# Designing a nanobody against an EFTu-like domain-containing protein

The target is translation elongation factor EFTu-like domain-containing protein.

Target sequence, possibly a single domain: MEEVSPAEEGKLIGKVTHYFSNIGVAVIELSDTLKVGDTIRIVGGETDFNQVVESMEVEHQKVKEAKSGDSVGLKVSQKVRDGYKAYKL

Starting nanobody, numbered sequentially along the chain: EVQLVESGGGLVKPGGSLRLSCAASGFTIEDYAMAWFRQAPGKEREFVSAIYPDGFKEYARSVKGRFTISRDNAKNSLYLQMNSLRAEDTAVYYCAARGGETFSLGPEYIDYWGQGTLVTVSS

Co-folded model of the target and the binder:
Amino acid sequence: MEEVSPAEEGKLIGKVTHYFSNIGVAVIELSDTLKVGDTIRIVGGETDFNQVVESMEVEHQKVKEAKSGDSVGLKVSQKVRDGYKAYKL
Amino acid sequence: EVQLVESGGGLVKPGGSLRLSCAASGFTIEDYAMAWFRQAPGKEREFVSAIYPDGFKEYARSVKGRFTISRDNAKNSLYLQMNSLRAEDTAVYYCAARGGETFSLGPEYIDYWGQGTLVTVSS
């Protein structure tokens, strides 16, 4: 039986593929569904924080839901880097 | 005076390749988010690809893996290499530019548009 870890408290839903540091926007490539209103956890290196998704864009259109295979742009509260993992809580 | 002039459109068979160019004047493309959009008959203008000032490249899911965006800052020109073309890629392709400190490239936020170049993919 696989033990539960802090990374498994949420479901893995994507990874950061880019960060626009001047405006605080992360691009996250999704492997599962994400909706406006969800709480996400972004983890990588010494970074580990939660935030609510208040707005997001897919292909530069605002959406309320994004699916596996989409890349979403959304504002993040802390600096992130490519490869950081995103979890839905 | 700002101008974006597209070229390189034409008729190509499915599976073929085409390279679009966009010559910019009146501003420095390196400082702008540069993008390609397309509009097929009866459809709304849709995002295809972008390259940002920091060099990050973005592709619509429908073209990822087949199209490659690039720029030549010395020539102030934007390019789109289109491979493995399909009938659904038939459209007028537009060069677009947005300045400023925002991520969004929705059509209503674009500062400058080119005139468009027609790409027809047909047997």

All structures and binding effects described here are computed predictions, not laboratory measurements.

## Candidate 1

Q: What happens when the nanobody takes the mutations Phe56 to Tyr, Glu101 to Asp and Gly106 to Arg?

A: The calculation favors this candidate over the starting design, so it becomes the reference for the next mutations. In CDR2, Tyr56 rests against target His18 and Phe20, as Phe56 did. In CDR3, Glu101 only grazed target Ile23, whereas Asp101 packs against target Asn22 and hydrogen-bonds to it. Gly106 hardly reached target His60, but Arg106 lies against it and forms a salt bridge with target Glu57, despite the nearby positive charge of target Lys62. The new polar contacts plausibly help, though no mutation can take the credit alone.

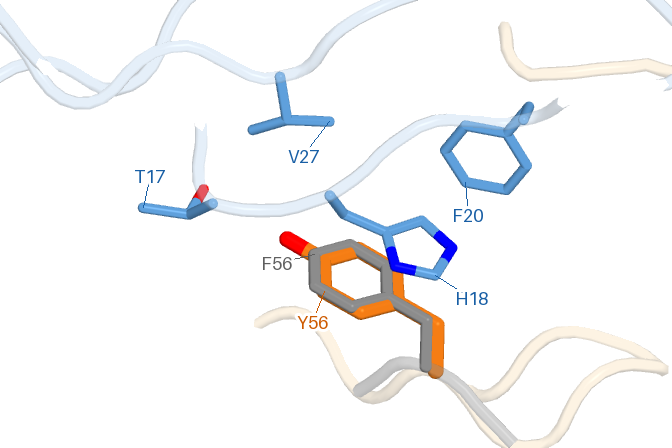
Phe56 to Tyr, with the old side chain in gray, the new one in orange, and target Thr17, His18, Phe20 and Val27 in blue. Throughout, dashed lines are the polar contacts of just the one model drawn; the text follows the consensus of the predictions, so the two can differ.

## Candidate 2

Q: How do Tyr56 to Leu, Ser104 to Thr and Arg106 to Leu fare?

A: They are strongly disfavored, and no reliable binding pose emerges. In the reference, Tyr56 meets target His18 and Phe20, while Ser104 and Arg106 both engage target Glu57. The leucines remove a ring and a charge, and threonine adds bulk beside a hydrogen bond. Any of these could contribute.

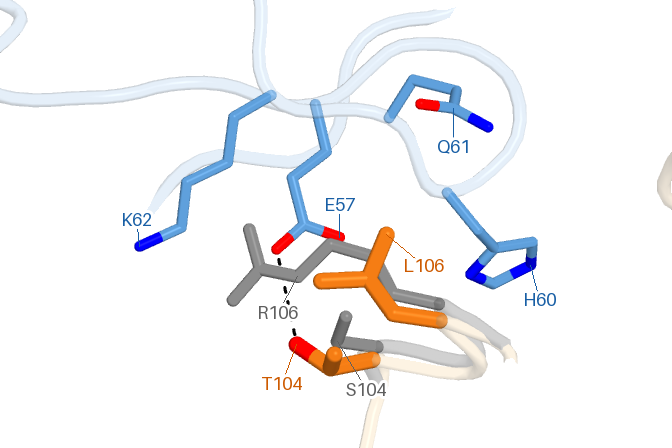
Arg106 to Leu and Ser104 to Thr, beside target Glu57, His60, Gln61 and Lys62.

## Candidate 3

Q: What about Tyr56 to Ser, Glu58 to Asn and Thr102 to Ser?

A: The calculation heavily disfavors the set and cannot place the nanobody with confidence. Thr102 in CDR3 only brushed target Ile23, so suspicion falls more on CDR2. Serine cannot cover target His18 and Phe20 as a ring does, and the shorter Asn58 may miss the hydrogen bond that Glu58 made with target His60.

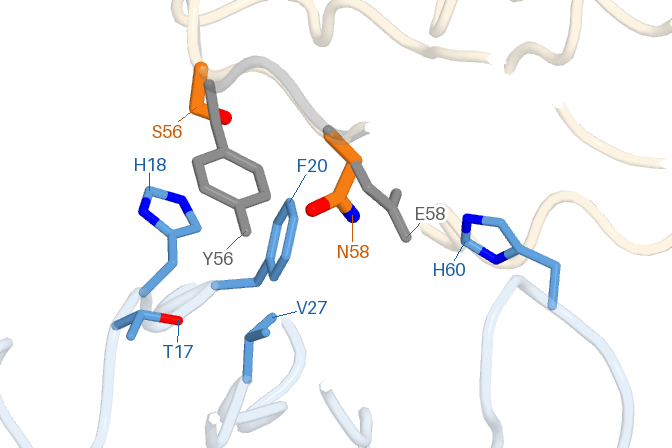
Tyr56 to Ser and Glu58 to Asn, laid onto the reference pose near target His18, Phe20 and His60.

## Candidate 4

Q: What follows from Thr102 to Leu and Arg106 to Asp, both in CDR3?

A: This pair is disfavored by a wide margin. Leu102 skims target Ile23 just as threonine did. Asp106 gives up the salt bridge to target Glu57 and most of the contact with target His60. Reversing the charge near a glutamate may be costly in this setting, but the leucine could share the blame.

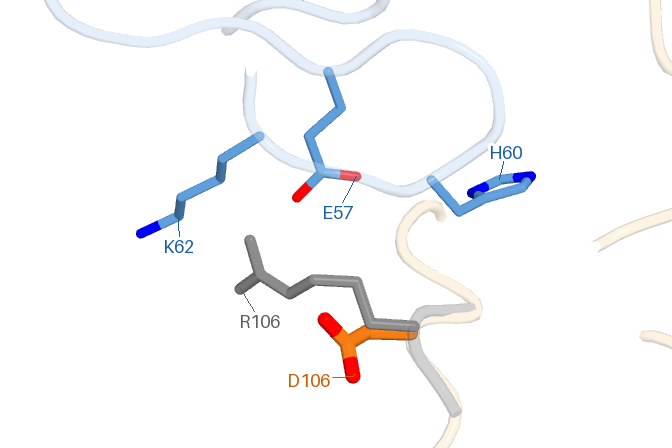
Arg106 to Asp, with target Glu57, His60 and Lys62.

## Candidate 5

Q: How does the design respond to Tyr52 to Trp and Thr102 to Ser?

A: The result is favored by the calculation, and both mutations enter the reference. In CDR2, Tyr52 leaned on target Phe20 and hydrogen-bonded to target His60. Trp52 loses that bond but packs against both rings. Ser102 remains at the fringe of target Ile23, so the broader aromatic surface of tryptophan is the likelier explanation, although it is not tested alone.

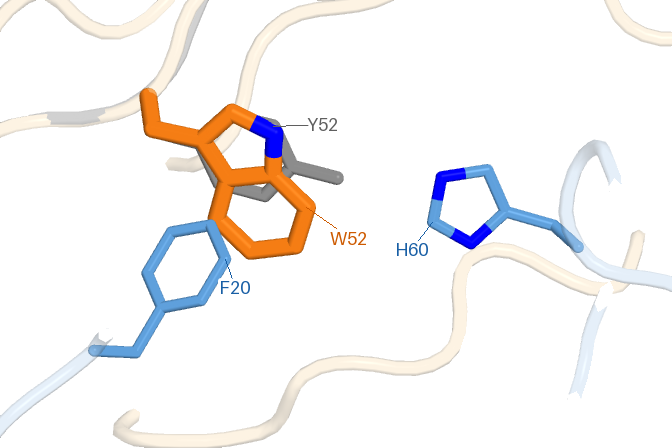
Tyr52 to Trp, next to target Phe20 and His60.

## Candidate 6

Q: What is the effect of Tyr56 to Trp, Ser102 to Pro and Phe103 to Arg?

A: The calculation strongly disfavors them. Trp56 still meets target His18 and Phe20 and also reaches Val27, while Pro102 stays marginal at target Ile23. The larger change is at CDR3 position 103, where phenylalanine nestled among target Phe20, Val25, His60 and Gly73. Arginine lies against target Ile23 instead, suggesting that a charged side chain suits that largely nonpolar patch poorly. The hydrogen bond from binder Asp54 to target His18 also disappears.

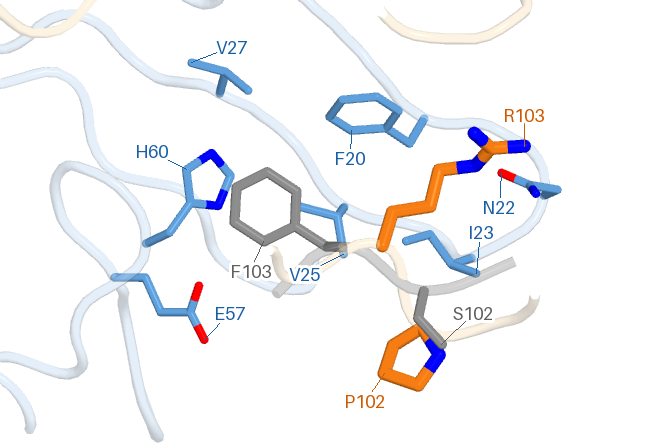
Phe103 to Arg and Ser102 to Pro, with target residues including Phe20, Ile23, Val25 and His60.

## Candidate 7

Q: Where do Trp52 to Lys and Asp101 to Val lead?

A: To a sharply disfavored candidate with no dependable pose. Trp52 covered target Phe20 and His60, and Asp101 sat against target Asn22. Flexible lysine offers no flat face to those rings, and valine is no polar partner for an amide, so either mutation might be responsible.

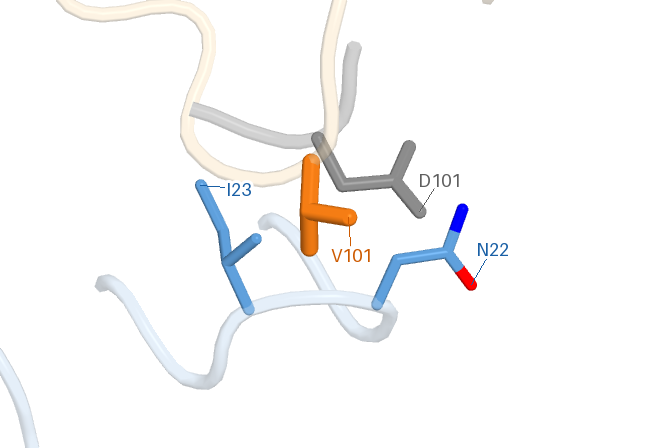
Asp101 to Val, overlaid on the reference pose beside target Asn22 and Ile23.

## Candidate 8

Q: What comes of Asp54 to Glu, Ser102 to Phe and Arg106 to Asp?

A: The calculation finds little difference, and the reference stays. In CDR2, Glu54 loses the hydrogen bond to target His18, while Phe102, like serine, only grazes target Ile23. Asp106 again forfeits the salt bridge, but binder Phe103 now packs against target Glu57, which may compensate. The contacts do not fully explain the contrast with candidate 4, but Arg106 is evidently replaceable in some settings.

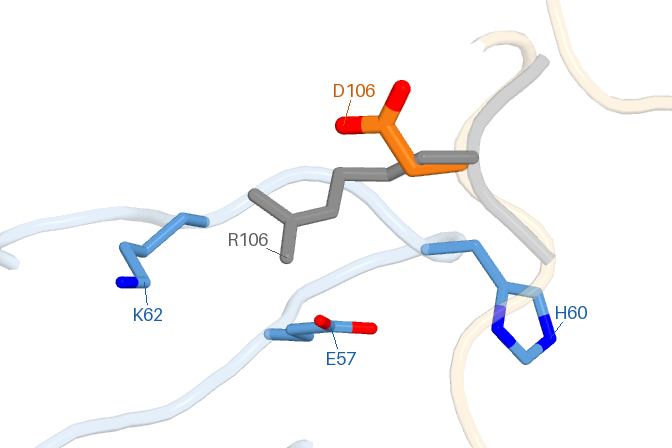
Arg106 to Asp, shown near target Glu57, His60 and Lys62.

## Candidate 9

Q: How do Tyr56 to Gln, Asp101 to Leu and Ser104 to Asp compare with the reference?

A: They are heavily disfavored, leaving the pose uncertain. Gln56 removes the ring that met target His18 and Phe20, and Leu101 removes a polar neighbor of target Asn22. Ser104 hydrogen-bonded to target Glu57, which an aspartate would be expected to repel. These possible costs cannot be separated.

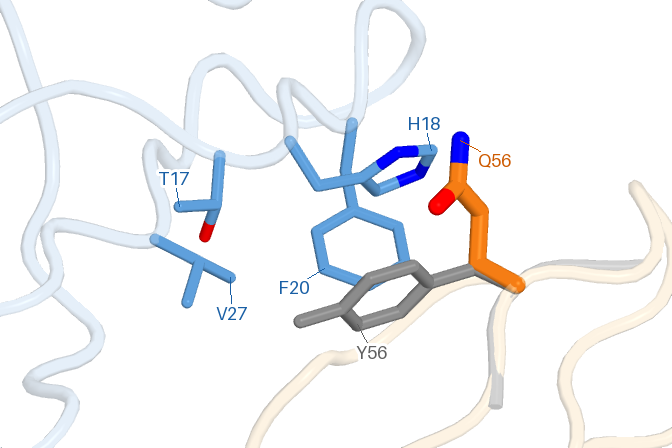
Tyr56 to Gln, placed on the reference pose with target Thr17, His18, Phe20 and Val27.

## Candidate 10

Q: What if the mutations are Glu58 to Phe and Phe103 to Thr?

A: The calculation disfavors this pair by a large margin and settles on no trustworthy pose. Phe58 cannot reproduce the side-chain hydrogen bond to target His60. Threonine is probably too small to span target Phe20, Val25, His60 and Gly73 as Phe103 did.

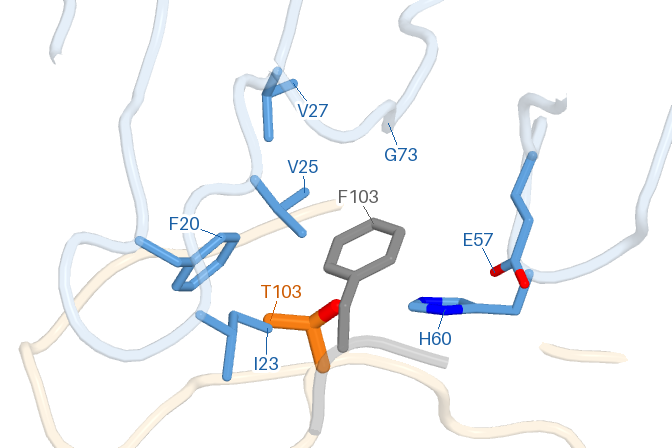
Phe103 to Thr, amid target residues including Phe20, Val25, His60 and Gly73.

## Candidate 11

Q: What do Asp54 to Gln, Glu58 to Ser and Arg106 to Glu do together?

A: The combination is disfavored. Gln54 trades the hydrogen bond to target His18 for packing against Phe20, and Ser58 preserves the hydrogen bond and packing at target His60. Glu106 loses the salt bridge, instead touching target Gln61 and bonding to the backbone of Lys62.

Elsewhere, binder Asp101 gains a hydrogen bond to target Asn22, and binder Phe103 reaches target Val27 and Glu57. However, binder Leu105 loses its backbone hydrogen bond to target His60. The losses apparently outweigh the new contacts.

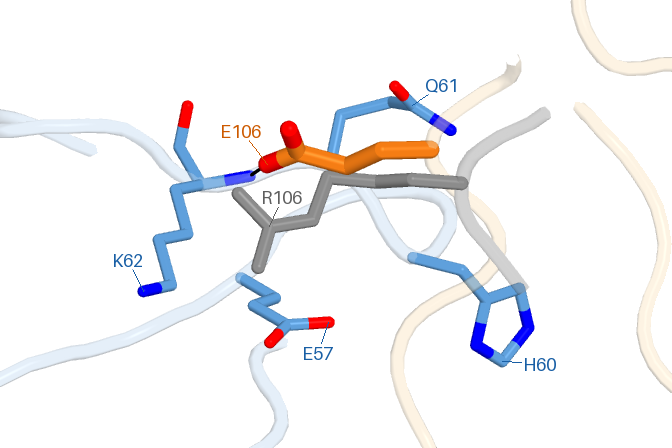
Arg106 to Glu, alongside target Glu57, His60, Gln61 and Lys62.

## Candidate 12

Q: How does the calculation treat Tyr56 to Thr, Glu58 to Ser and Pro107 to Asn?

A: It strongly disfavors them, and the nanobody has no convincing placement. Ser58 could still engage target His60 in candidate 11, so the other mutations deserve attention. Thr56 lacks the ring that met target His18 and Phe20. Pro107 scarcely contacted target Gln61, but its rigidity may help shape CDR3.

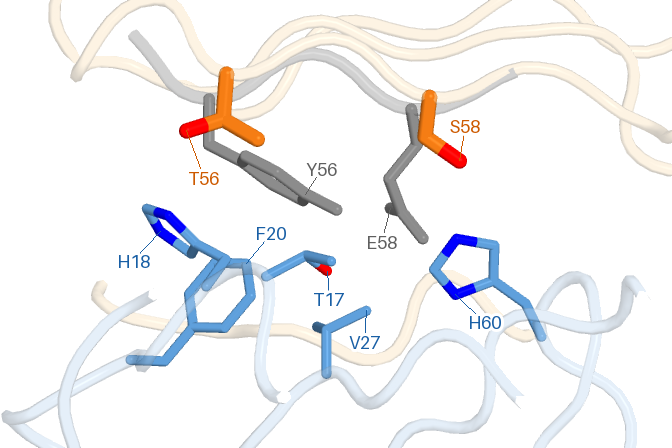
Tyr56 to Thr and Glu58 to Ser, with target residues including His18, Phe20 and His60.

## Candidate 13

Q: What results from Thr28 to Asp plus the reversions Trp52 to Tyr and Arg106 to Gly?

A: This candidate is greatly disfavored. Position 28 in CDR1 makes no lasting target contact either way. Tyr52 keeps target Phe20 and exchanges packing against His60 for a hydrogen bond, while Gly106 abandons the salt bridge to target Glu57. The reversions probably account for the drop, in unknown proportions.

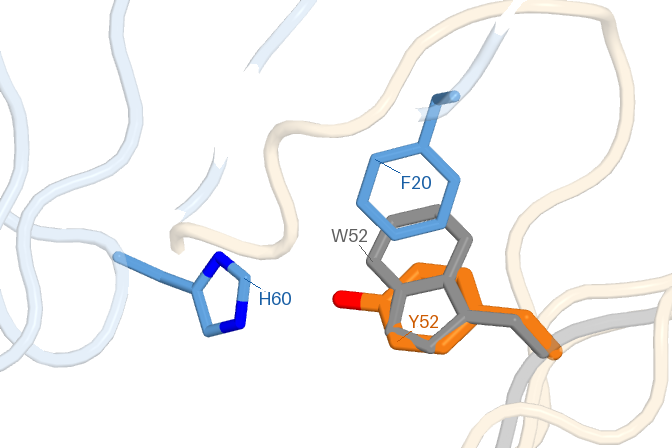
Trp52 to Tyr, beside target Phe20 and His60.

## Candidate 14

Q: What happens with Asp54 to His, Lys57 to Ile and Tyr109 to Leu?

A: The calculation favors the trio, which is carried into the reference. His54 drops the hydrogen bond to target His18 and has no stable partner on the target. Neither do binder positions 57 in CDR2 and 109 in CDR3, before or after. Yet Asp101 gains a hydrogen bond to target Asn22, and Arg106 now packs against target Glu57. The benefit may come indirectly through loop shape, since the mutated residues' own contacts do not explain it.

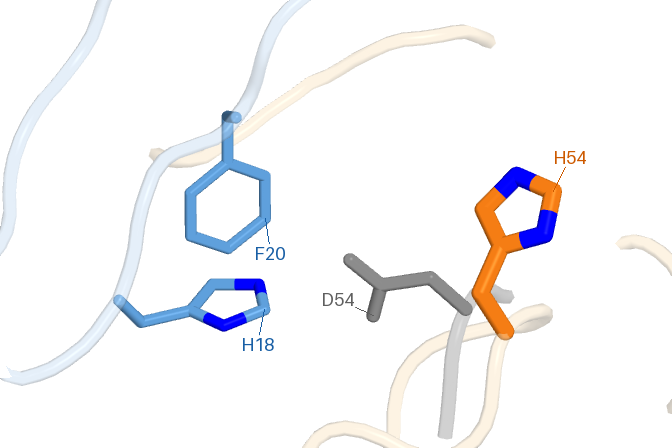
Asp54 to His, with target His18 and Phe20.

## Candidate 15

Q: How do Asp101 to Gln and Phe103 to Arg turn out?

A: Together they are strongly disfavored, with no reliable pose. The longer Gln101 may disturb the hydrogen bond to target Asn22. As in candidate 6, Arg103 replaces the ring that covered target Phe20, Val25, His60 and Gly73, which again suggests that this patch prefers a nonpolar partner.

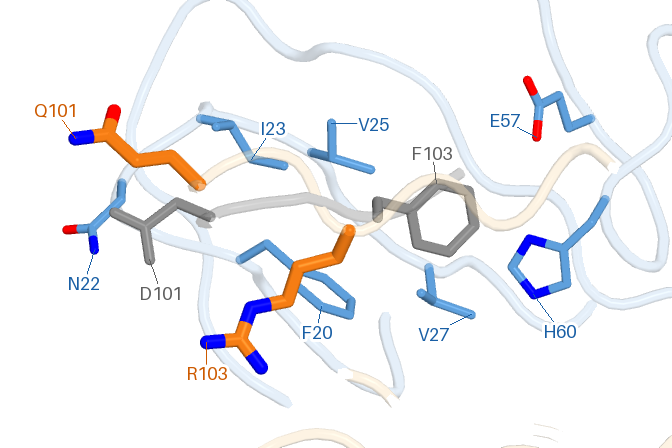
Phe103 to Arg and Asp101 to Gln, laid onto the reference pose near target Phe20, Asn22, Val25 and His60.

## Candidate 16

Q: What is the outcome of Tyr56 to His, Leu105 to Asn and Pro107 to Ser?

A: The calculation heavily disfavors them and leaves the pose unresolved. His56 offers target His18 and Phe20 a smaller, more polar ring. In CDR3, Leu105 held target His60 through packing and a backbone hydrogen bond, while Pro107 only brushed it. Replacing both may weaken that packing and loosen the loop.

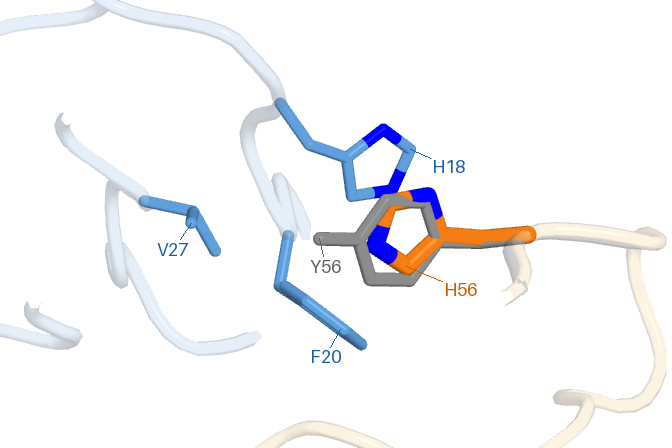
Tyr56 to His, superimposed on the reference pose with target His18, Phe20 and Val27.

## What the target wants from a binder

Candidate 14 is the best design overall, strongly favored over the start and with a confidently predicted interface. It combines the mutations of candidates 1, 5 and 14.

Final sequence: EVQLVESGGGLVKPGGSLRLSCAASGFTIEDYAMAWFRQAPGKEREFVSAIWPHGYIEYARSVKGRFTISRDNAKNSLYLQMNSLRAEDTAVYYCAARGGDSFSLRPELIDYWGQGTLVTVSS

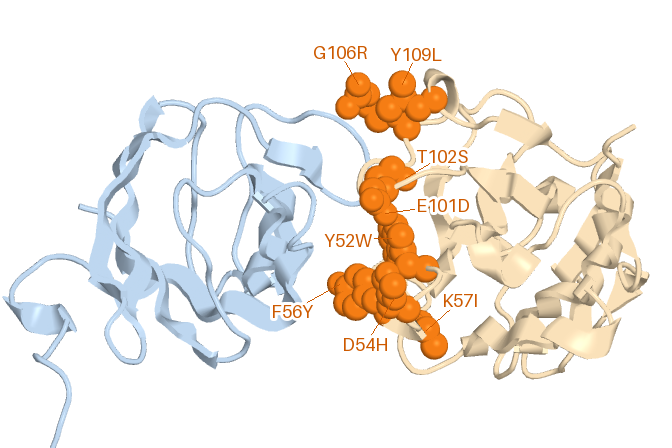
The final complex, with the target in pale blue, the nanobody in pale orange, and side chains that differ from the start as orange spheres.

The predictions favor aromatic side chains around target Phe20. Binder Trp52 also covers target His60, Tyr56 meets target His18, and Phe103 extends over target Val25, His60 and Gly73. Target His60 is further held by a hydrogen-bonding side chain at binder position 58 and by Leu105, through packing and a backbone bond.

Around this core, the predictions favor matched polar partners: Asp101 for target Asn22, and Ser104 and Arg106 for target Glu57, although the need for arginine depends on context. In the framework, Phe47 rests on target Glu59 and His60, and Arg61 forms a salt bridge with target Asp70, but neither is tested by mutation. Binder position 102 makes little contact, and the hydrogen bond at position 54 is dispensable.

Because the mutations come in groups, individual preferences remain inferences. Still, the predictions argue against small or nonaromatic residues at binder position 56, positive charge at 52 or 103, an acid at 104, and replacing Leu105 or Pro107.